# Minibinder mutations against a YbjN domain-containing protein

The site on this YbjN domain-containing protein from Acidithiobacillaceae posed a mixed chemical problem. Its strands and loops set aromatic and aliphatic side chains beside charged ones, so a binder had to cover greasy surface while accommodating polar groups. All structures and changes in binding described here came from prediction, and none was measured at the bench.

Target sequence: MNHVEVVEKLFMELEWEAKMLPDYPVMTCALQVPNGTLDIFCHVHADRERILFYLRPQNLDITANKRLAVAEFVTRANYGLSLGNFELDMEDGEINFKTILQAPEAVLSTALLRPYLLLGVETINHYLPGLDKVLAGQETPAAAIKALETGTAVH

Starting minibinder, 66 residues: SPGKSEEERAREALRYAVATTKTLINLLGLDPKKVTHEIIKEYADTHMGPVSDELVRKVARTLLGR

Predicted starting complex, target first:
């Protein structure tokens, strides 16, 4: 089973409504989580040795005047993560979470891929309430992160 | 919902389509100068469901300056 077929099987096992782009090895879907809606993109690289998961919270409007606060928030969230990281495009305010599996000479399975996707989903869902407060001007980045991380041990 | 007009929904749809198209261009490493209206439509249709040609033209203007 090639890597594209393993990724297709993963989304089928999760029962997520996902679609493959017609001419590119990218699986895409939208997923509801408790704290928002996520766009999920999975790219199977041409060499078949790398799978990239790119997760984007929908419909955040991170305007120029909020980007430094969001940059601090994501920098603090990223510190100490065991898998993946947030990225913020300072030019347009796009935020995502990315995980990469590099598996040369390995036989891929859905069991191997699953944590790279699900931990990313769980991480975004965990941090979204703090990000929302920072965007609303209700918390500083430091206070929002402190509240999220003192309430749980699941980093 | 109160206060959400057709104009607000259209702006949100455009922002979402622009973000989706930009994400896929970046993920695939495509040259923005080589991205066609056909590619924009394929990406948006696949992720969001069928989109109008008018929305595709607005995405191209917003994201690519055309």
């Amino acid at each position: 089973m090639n890597h594209v077929e393993v990724v297709e099987k993963l989304f089928m096992e999760l029962e997520w409504e996902a679609k493959m782009l017609p001419d590119y090895p990218v699986m895409t879907c939208a997923l509801q989580v408790p704290n928002g809606t996520l766009d999920i993109f999975c790219h199977v690289h041409a060499d078949r040795e790398r799978i990239l998961f790119y997760l984007r919270p929908q419909n955040l409007d991170i305007t120029a005047n909020k980007r430094l606060a969001v940059a601090e928030f994501v920098t603090r969230a990223n510190y100490g993560l065991s898998l993946g990281n947030f990225e913020l495009d300072m030019e347009d305010g796009e935020i995502n979470f990315k995980t990469i599996l590099q598996a040369p000479e390995a036989v891929l399975s859905t069991a191997l891929l699953r944590p790279y996707l699900l931990l990313g989903v769980e991480t975004i869902n965990h941090y979204l309430p703090g990000l929302d407060k920072v965007l609303a001007g209700q918390e500083t980045p430091a206070a929002a992160i402190k509240a999220l991380e003192t309430g749980t041990a699941v980093h | 919902s109160p206060g959400k007009s057709e104009e607000e929904r259209a702006r949100e749809a455009l922002r979402y389509a622009v973000a989706t198209t930009k994400t896929l261009i970046n993920l695939l490493g495509l040259d923005p100068k080589k991205v066609t209206h056909e590619i924009i439509k394929e990406y948006a249709d696949t992720h969001m469901g069928p989109v109008s040609d008018e929305l595709v033209r607005k995405v191209a203007r917003t994201l690519l300056g055309r």

Each variant was built on, and compared with, the best design so far, called the template. Mutations always refer to the binder.

## Thr20Tyr

Thr20, in helix 1, hydrogen-bonded to target Arg56. Tyrosine brought a large predicted loss, and the template was kept. No reliable binding mode emerged, perhaps because the ring was too bulky here.

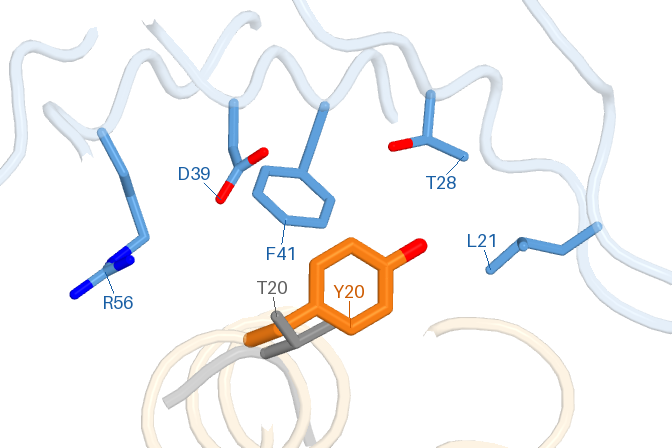
Thr20Tyr near target Asp39, Phe41 and Arg56, with the old side chain gray, the new one orange and target residues blue. These views use one predicted model apiece and draw its polar contacts as dashes; the text follows the consensus of the predictions, so the two can differ.

## Ala19Phe, Leu27Lys and Leu28Phe

In helix 1, Ala19's backbone bonded to target Arg56, Leu27 touched target Val26, His43 and Leu52, and Leu28 met target Tyr24, Val26 and His43. Predicted binding was sharply reduced, and the mutations were dropped. The binder could not be placed with confidence; crowding or a buried charge may have been responsible.

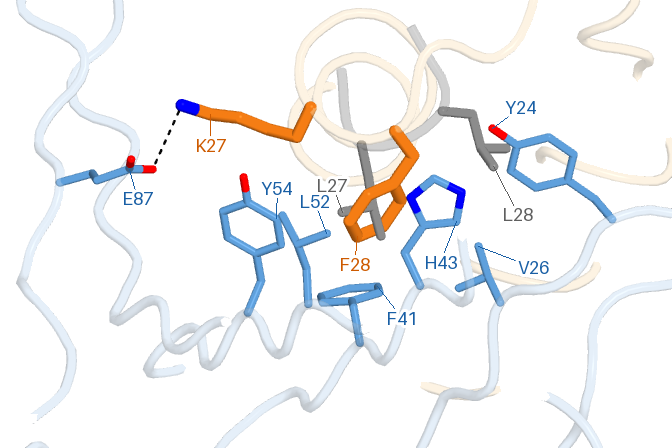
Leu27Lys and Leu28Phe near target Tyr24, Val26 and His43.

## Leu28Glu, Glu42Leu and Tyr43Gln

Leu28 and helix 2's Tyr43 both rested against target Tyr24, with Tyr43 also covering target Leu21. Glu42 lay near target Asp23. The modelled interaction got much weaker, so the template stayed. The pose was uncertain, but making two hydrophobic contacts polar plausibly outweighed any relief of charge repulsion.

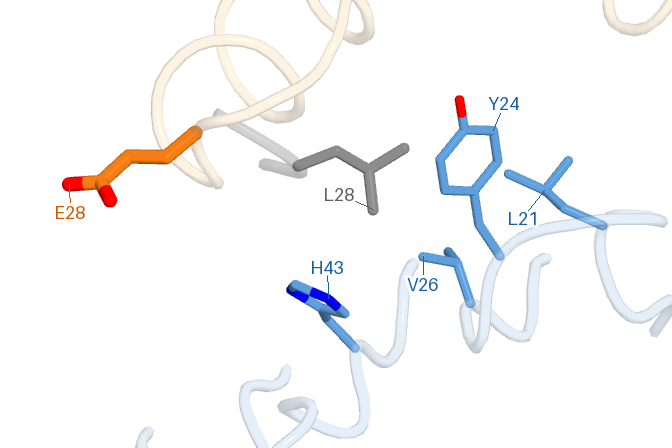
Leu28Glu overlaid on the template's pose, near target Tyr24, Val26 and His43.

## Thr20Glu and Thr46Glu

Thr20 bonded to target Arg56, while Thr46 in helix 2 leaned on target Lys19 and Leu21. The pair was expected to hurt badly and was discarded. No dependable complex formed, suggesting that nearby positive charges were not enough to accommodate both carboxylates.

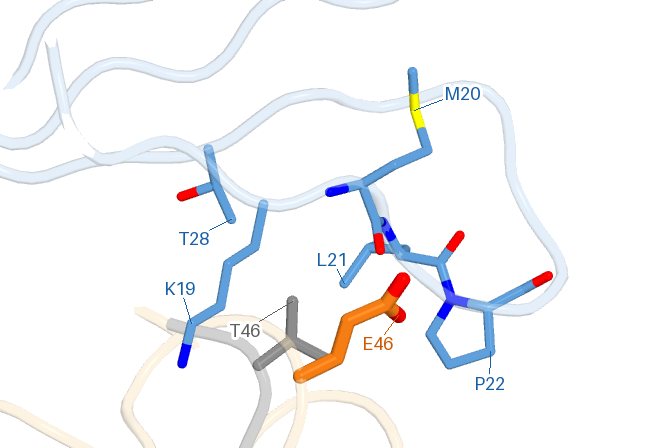
Thr46Glu overlaid on the template's pose, near target Lys19 and Leu21.

## Thr20Gln, Leu27Ile and Tyr43Trp

Thr20 engaged target Arg56, Leu27 lay against target Val26, His43 and Leu52, and Tyr43 covered target Leu21 and Tyr24. A predicted gain made this variant the template.

Gln20 bonded to target Asp39 and Arg56 and touched target Phe41. Ile27 kept a backbone bond to target His43 and now contacted target Phe41 and Tyr54, while Trp43 retained tyrosine's partners. Binder His47 lost target Asp39, and binder Thr46 gained a backbone bond to target Lys19. Better coverage of hydrophobic surface may explain the gain, though no single mutation could be credited.

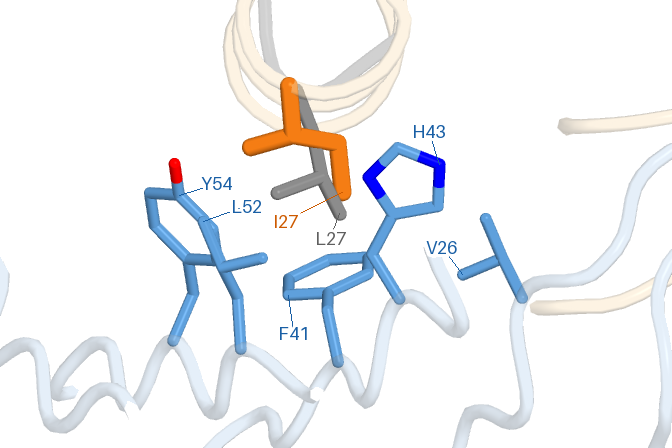
Leu27Ile among target Val26, Phe41, His43 and Tyr54.

## Lys22Leu, Leu24Gly and Ile27Gln

Along helix 1, Lys22 formed salt bridges with target Asp89 and Asp92, Leu24 touched target Leu21 and Phe41, and Ile27 met target Phe41, His43 and Tyr54. Predicted binding fell steeply, leaving the template in place. No trustworthy pose remained, probably because charge pairing and hydrophobic contact were removed together; glycine also destabilizes helices.

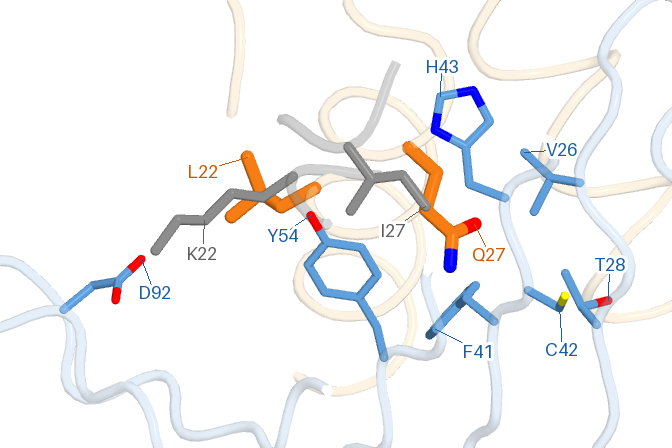
Ile27Gln and Lys22Leu overlaid on the template's pose, near target Phe41, His43 and Asp92.

## Thr21Val and Glu42Gln

Thr21 in helix 1 had no persistent target contact, and Glu42 sat close to target Asp23. Predicted binding improved, and both mutations were carried forward. Val21 still made no steady contact, while Gln42 grazed target Pro22 and Asp23. Removing repulsion between carboxylates was a likely reason, although valine could have helped the binder's own fold.

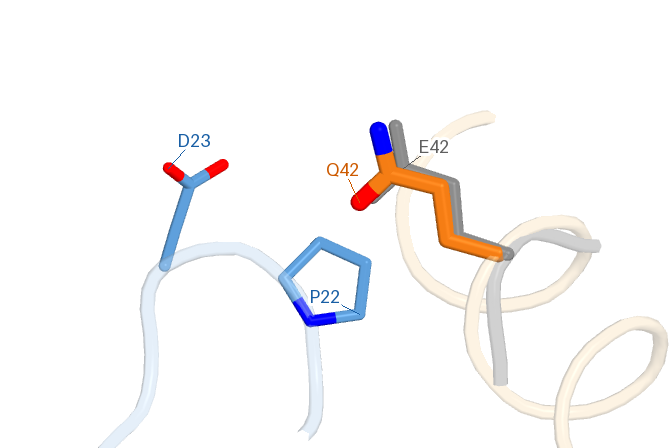
Glu42Gln beside target Pro22 and Asp23.

## Gln20Tyr, Ile27Val and Leu28Ser

Gln20 bonded to target Asp39 and Arg56, Ile27 touched target Phe41, His43 and Tyr54, and Leu28 met target Tyr24, Val26 and His43. A large predicted loss ruled the variant out. Its placement was unreliable. Tyrosine at 20 had already been unfavorable alone, and the smaller side chains may also have left gaps.

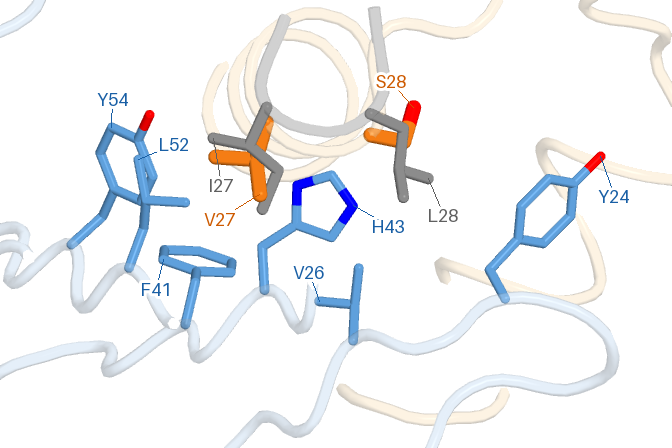
Ile27Val and Leu28Ser near target Tyr24, Val26, Phe41 and His43.

## Ile27Trp and Trp43Tyr

Ile27 sat against target Phe41, His43 and Tyr54, and Trp43 against target Leu21 and Tyr24. The modelled interaction weakened greatly, and neither mutation was kept. No convincing pose was found. Since the starting design accommodated Tyr43, excess bulk at 27 was the likelier cause.

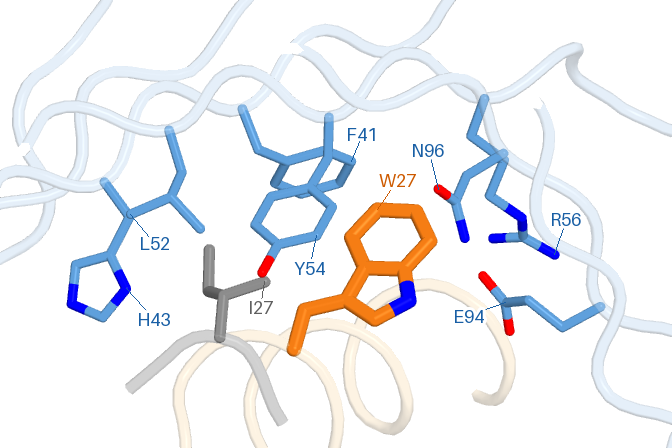
Ile27Trp near target Phe41, His43 and Tyr54.

## Arg15Glu, Tyr16Ser and Lys22Ala

In helix 1, Arg15 paired with target Asp61, Tyr16 hydrogen-bonded to target Asp39 and Gln58, and Lys22 bridged to target Asp89, Asp92 and Glu94. Predicted binding was reduced, and the template stood. None of the replacements held a steady contact, and binder Ala19 and Gln20 lost their bonds to target Arg56. This thinning of the polar network probably explained the loss.

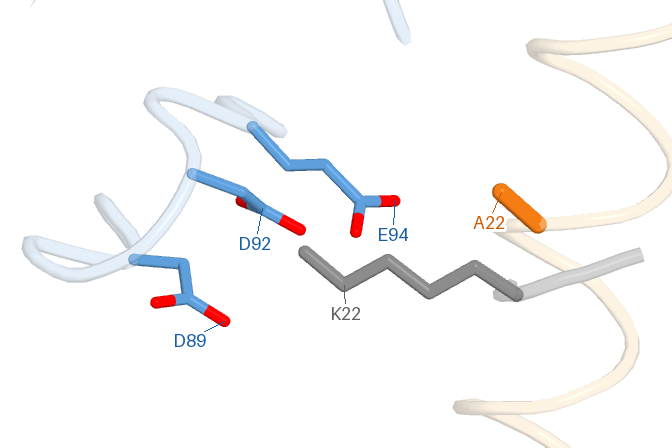
Lys22Ala opposite target Asp89, Asp92 and Glu94.

## Leu30Ile

Leu30, in the loop after helix 1, touched target Tyr24. Predicted binding was essentially unchanged, so leucine stayed. Isoleucine made the same contact, suggesting that either branching pattern fitted.

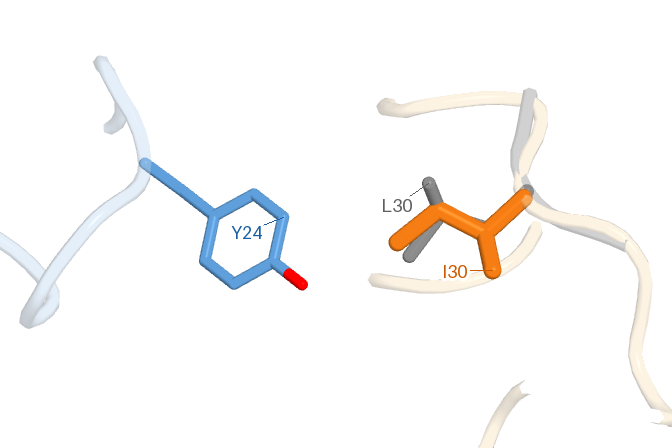
Leu30Ile beside target Tyr24.

## Gln20Thr

Gln20 hydrogen-bonded to target Asp39 and Arg56. Restoring threonine was expected to help, and this variant became the template. Thr20 bonded to target Arg56 and touched target Phe41, while binder His47 regained target Asp39. The shorter side chain probably left room for that histidine. By inference, the earlier gain with Gln20 owed more to its companion mutations.

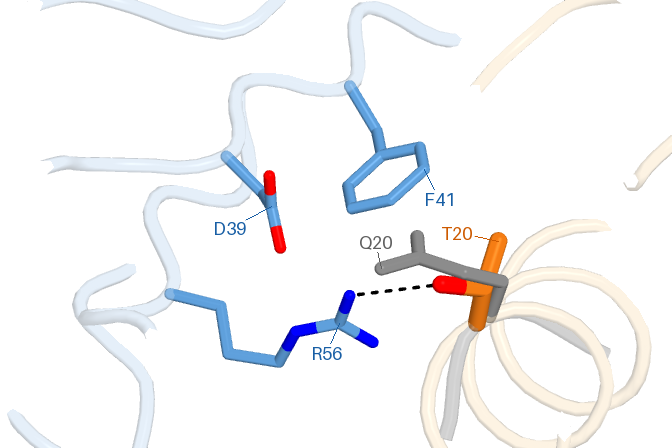
Gln20Thr near target Asp39, Phe41 and Arg56.

## Thr20Ile, Trp43Phe and Arg61Glu

Thr20 engaged target Phe41 and Arg56, Trp43 covered target Leu21 and Tyr24, and Arg61 in helix 3 had no lasting contact. The predicted loss was large, and the template was retained.

The binder shifted. Ile20 still touched target Phe41 but could not bond to target Arg56, Phe43 met target Leu21, Thr28 and Phe41, and Glu61 remained uninvolved. Binder Lys22 lost its salt bridge to target Asp89. The missing hydroxyl and smaller ring may both have loosened the original fit.

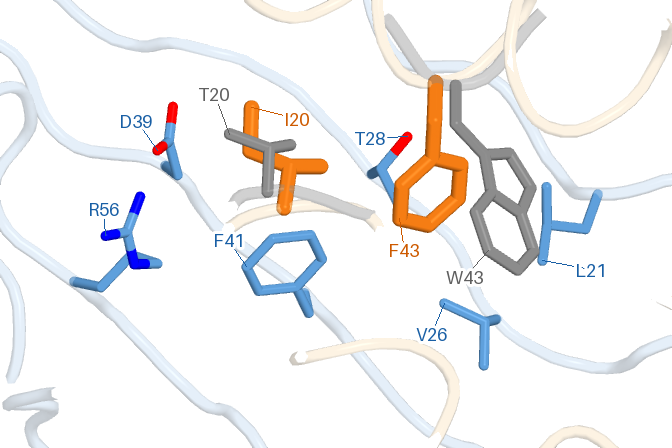
Trp43Phe and Thr20Ile, with the old binder overlaid on the new pose, near target Leu21, Phe41 and Arg56.

## Arg15Glu

In this template, Arg15 only brushed target Leu60 and Asp61. Reversing its charge left predicted binding about level, and arginine was kept. Glu15 made no steady contact. The position appeared peripheral, pointing to Tyr16Ser or Lys22Ala as the source of the earlier loss.

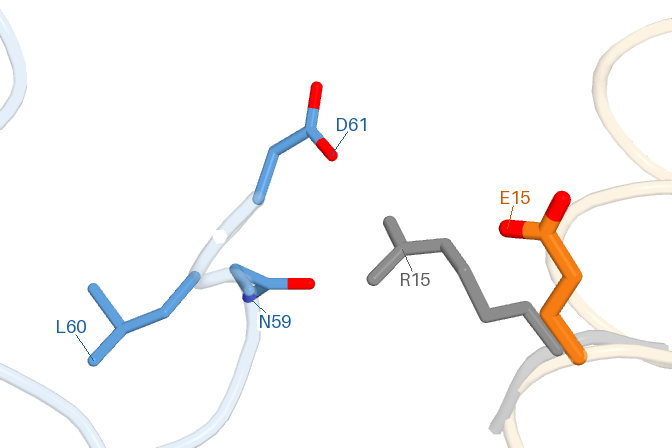
Arg15Glu near target Leu60 and Asp61.

## Tyr16Arg and Lys34Pro

Tyr16 lay against target Asp39 and Gln58 and bonded to both, while loop residue Lys34 had no regular partner. Predicted binding dropped heavily, and the pair was set aside. Arg16 formed a salt bridge with target Asp39 and touched target Gln58, but binder Trp43 lost target Leu21 and Tyr24, and binder Ile27 lost target Phe41. Pro34 made no steady contact. Either mutation might have disturbed the hydrophobic fit, for which the salt bridge apparently did not compensate.

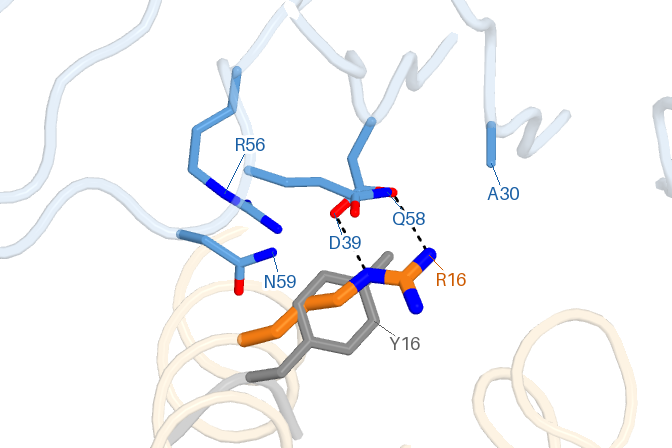
Tyr16Arg near target Asp39 and Gln58.

## Tyr16Phe

Tyr16 offered target Asp39 and Gln58 both a ring and a hydroxyl. With phenylalanine the modelled interaction got weaker, so tyrosine stayed. The ring still touched both residues, but the hydrogen bonds vanished, implying that the hydroxyl itself mattered.

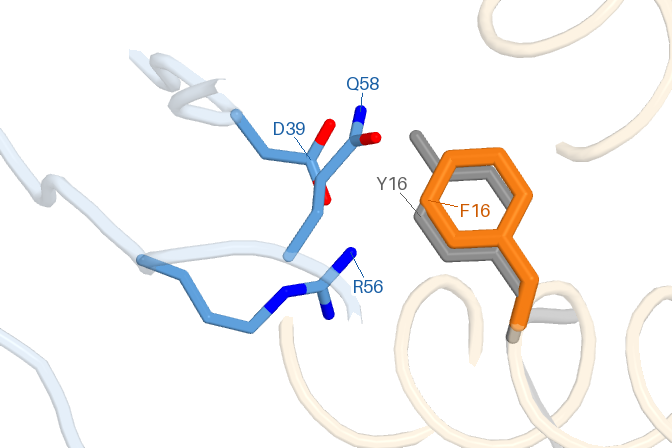
Tyr16Phe near target Asp39 and Gln58.

## Glu6Pro

Glu6, at the start of helix 1, made no persistent target contact. Proline had no clear effect on predicted binding and was not adopted. It too stayed clear of the target, and a helix's first turn often tolerates proline.

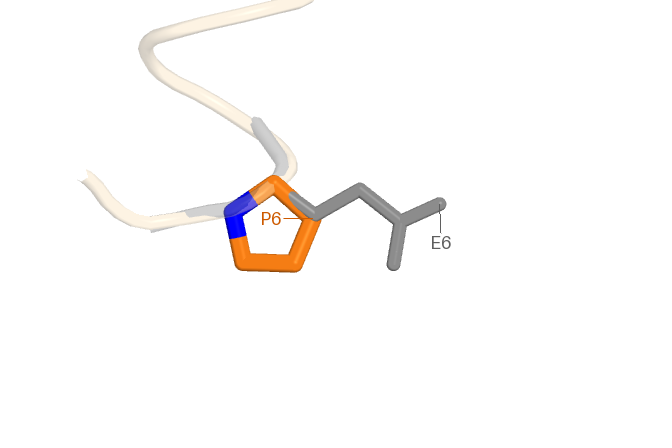
Glu6Pro, with no target residue close enough to draw.

## Lys22Ile, Leu24Glu and Ile39Tyr

Lys22 paired with target Asp89, Asp92 and Glu94, Leu24 touched target Leu21 and Phe41, and Ile39 in helix 2 grazed target Tyr24. The combination was expected to hurt severely, and the template was kept. The binder found no well-defined position, plausibly because salt bridges were removed while a charge entered a hydrophobic patch.

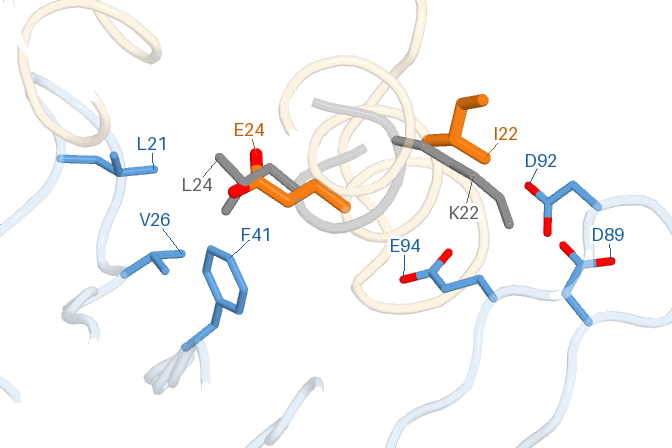
Lys22Ile and Leu24Glu overlaid on the template's pose, near target Leu21, Phe41, Asp89, Asp92 and Glu94.

## The resulting design

The best design overall came from the Gln20Thr variant and differed from the start by Thr21Val, Leu27Ile, Glu42Gln and Tyr43Trp. Its predicted binding was greatly improved, with a confidently modelled interface.

Final sequence: SPGKSEEERAREALRYAVATVKTLINILGLDPKKVTHEIIKQWADTHMGPVSDELVRKVARTLLGR

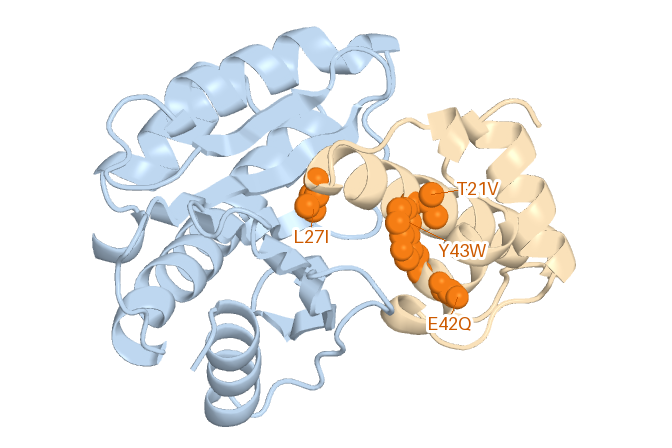
The final complex, with the target pale blue, the binder pale orange and side chains that differ from the start as orange spheres.

## What the predictions favored at this site

The clearest preferences, from single mutations, were tyrosine at binder position 16, bonding to target Asp39 and Gln58, and a small polar threonine at 20, between target Phe41 and Arg56. The polar network also included binder Lys22 facing target Asp89, Asp92 and Glu94. Binder Thr23 bonded to target Arg56 and Glu94, and binder His47 to target Thr28 and Asp39, though neither was varied.

Evidence from combined mutations favored medium aliphatic side chains at binder positions 24, 27 and 28, over target Leu21, Tyr24, Val26, Phe41 and Tyr54. It also supported a large aromatic at binder position 43 and a neutral residue at 42, beside target Asp23. Binder positions 6, 15 and 30 tolerated the substitutions tried.

The predictions argued against bulky rings at binder positions 20 and 27, charged or polar groups in the hydrophobic patch, and removal of the Tyr16 hydroxyl or, less certainly, the Lys22 charge.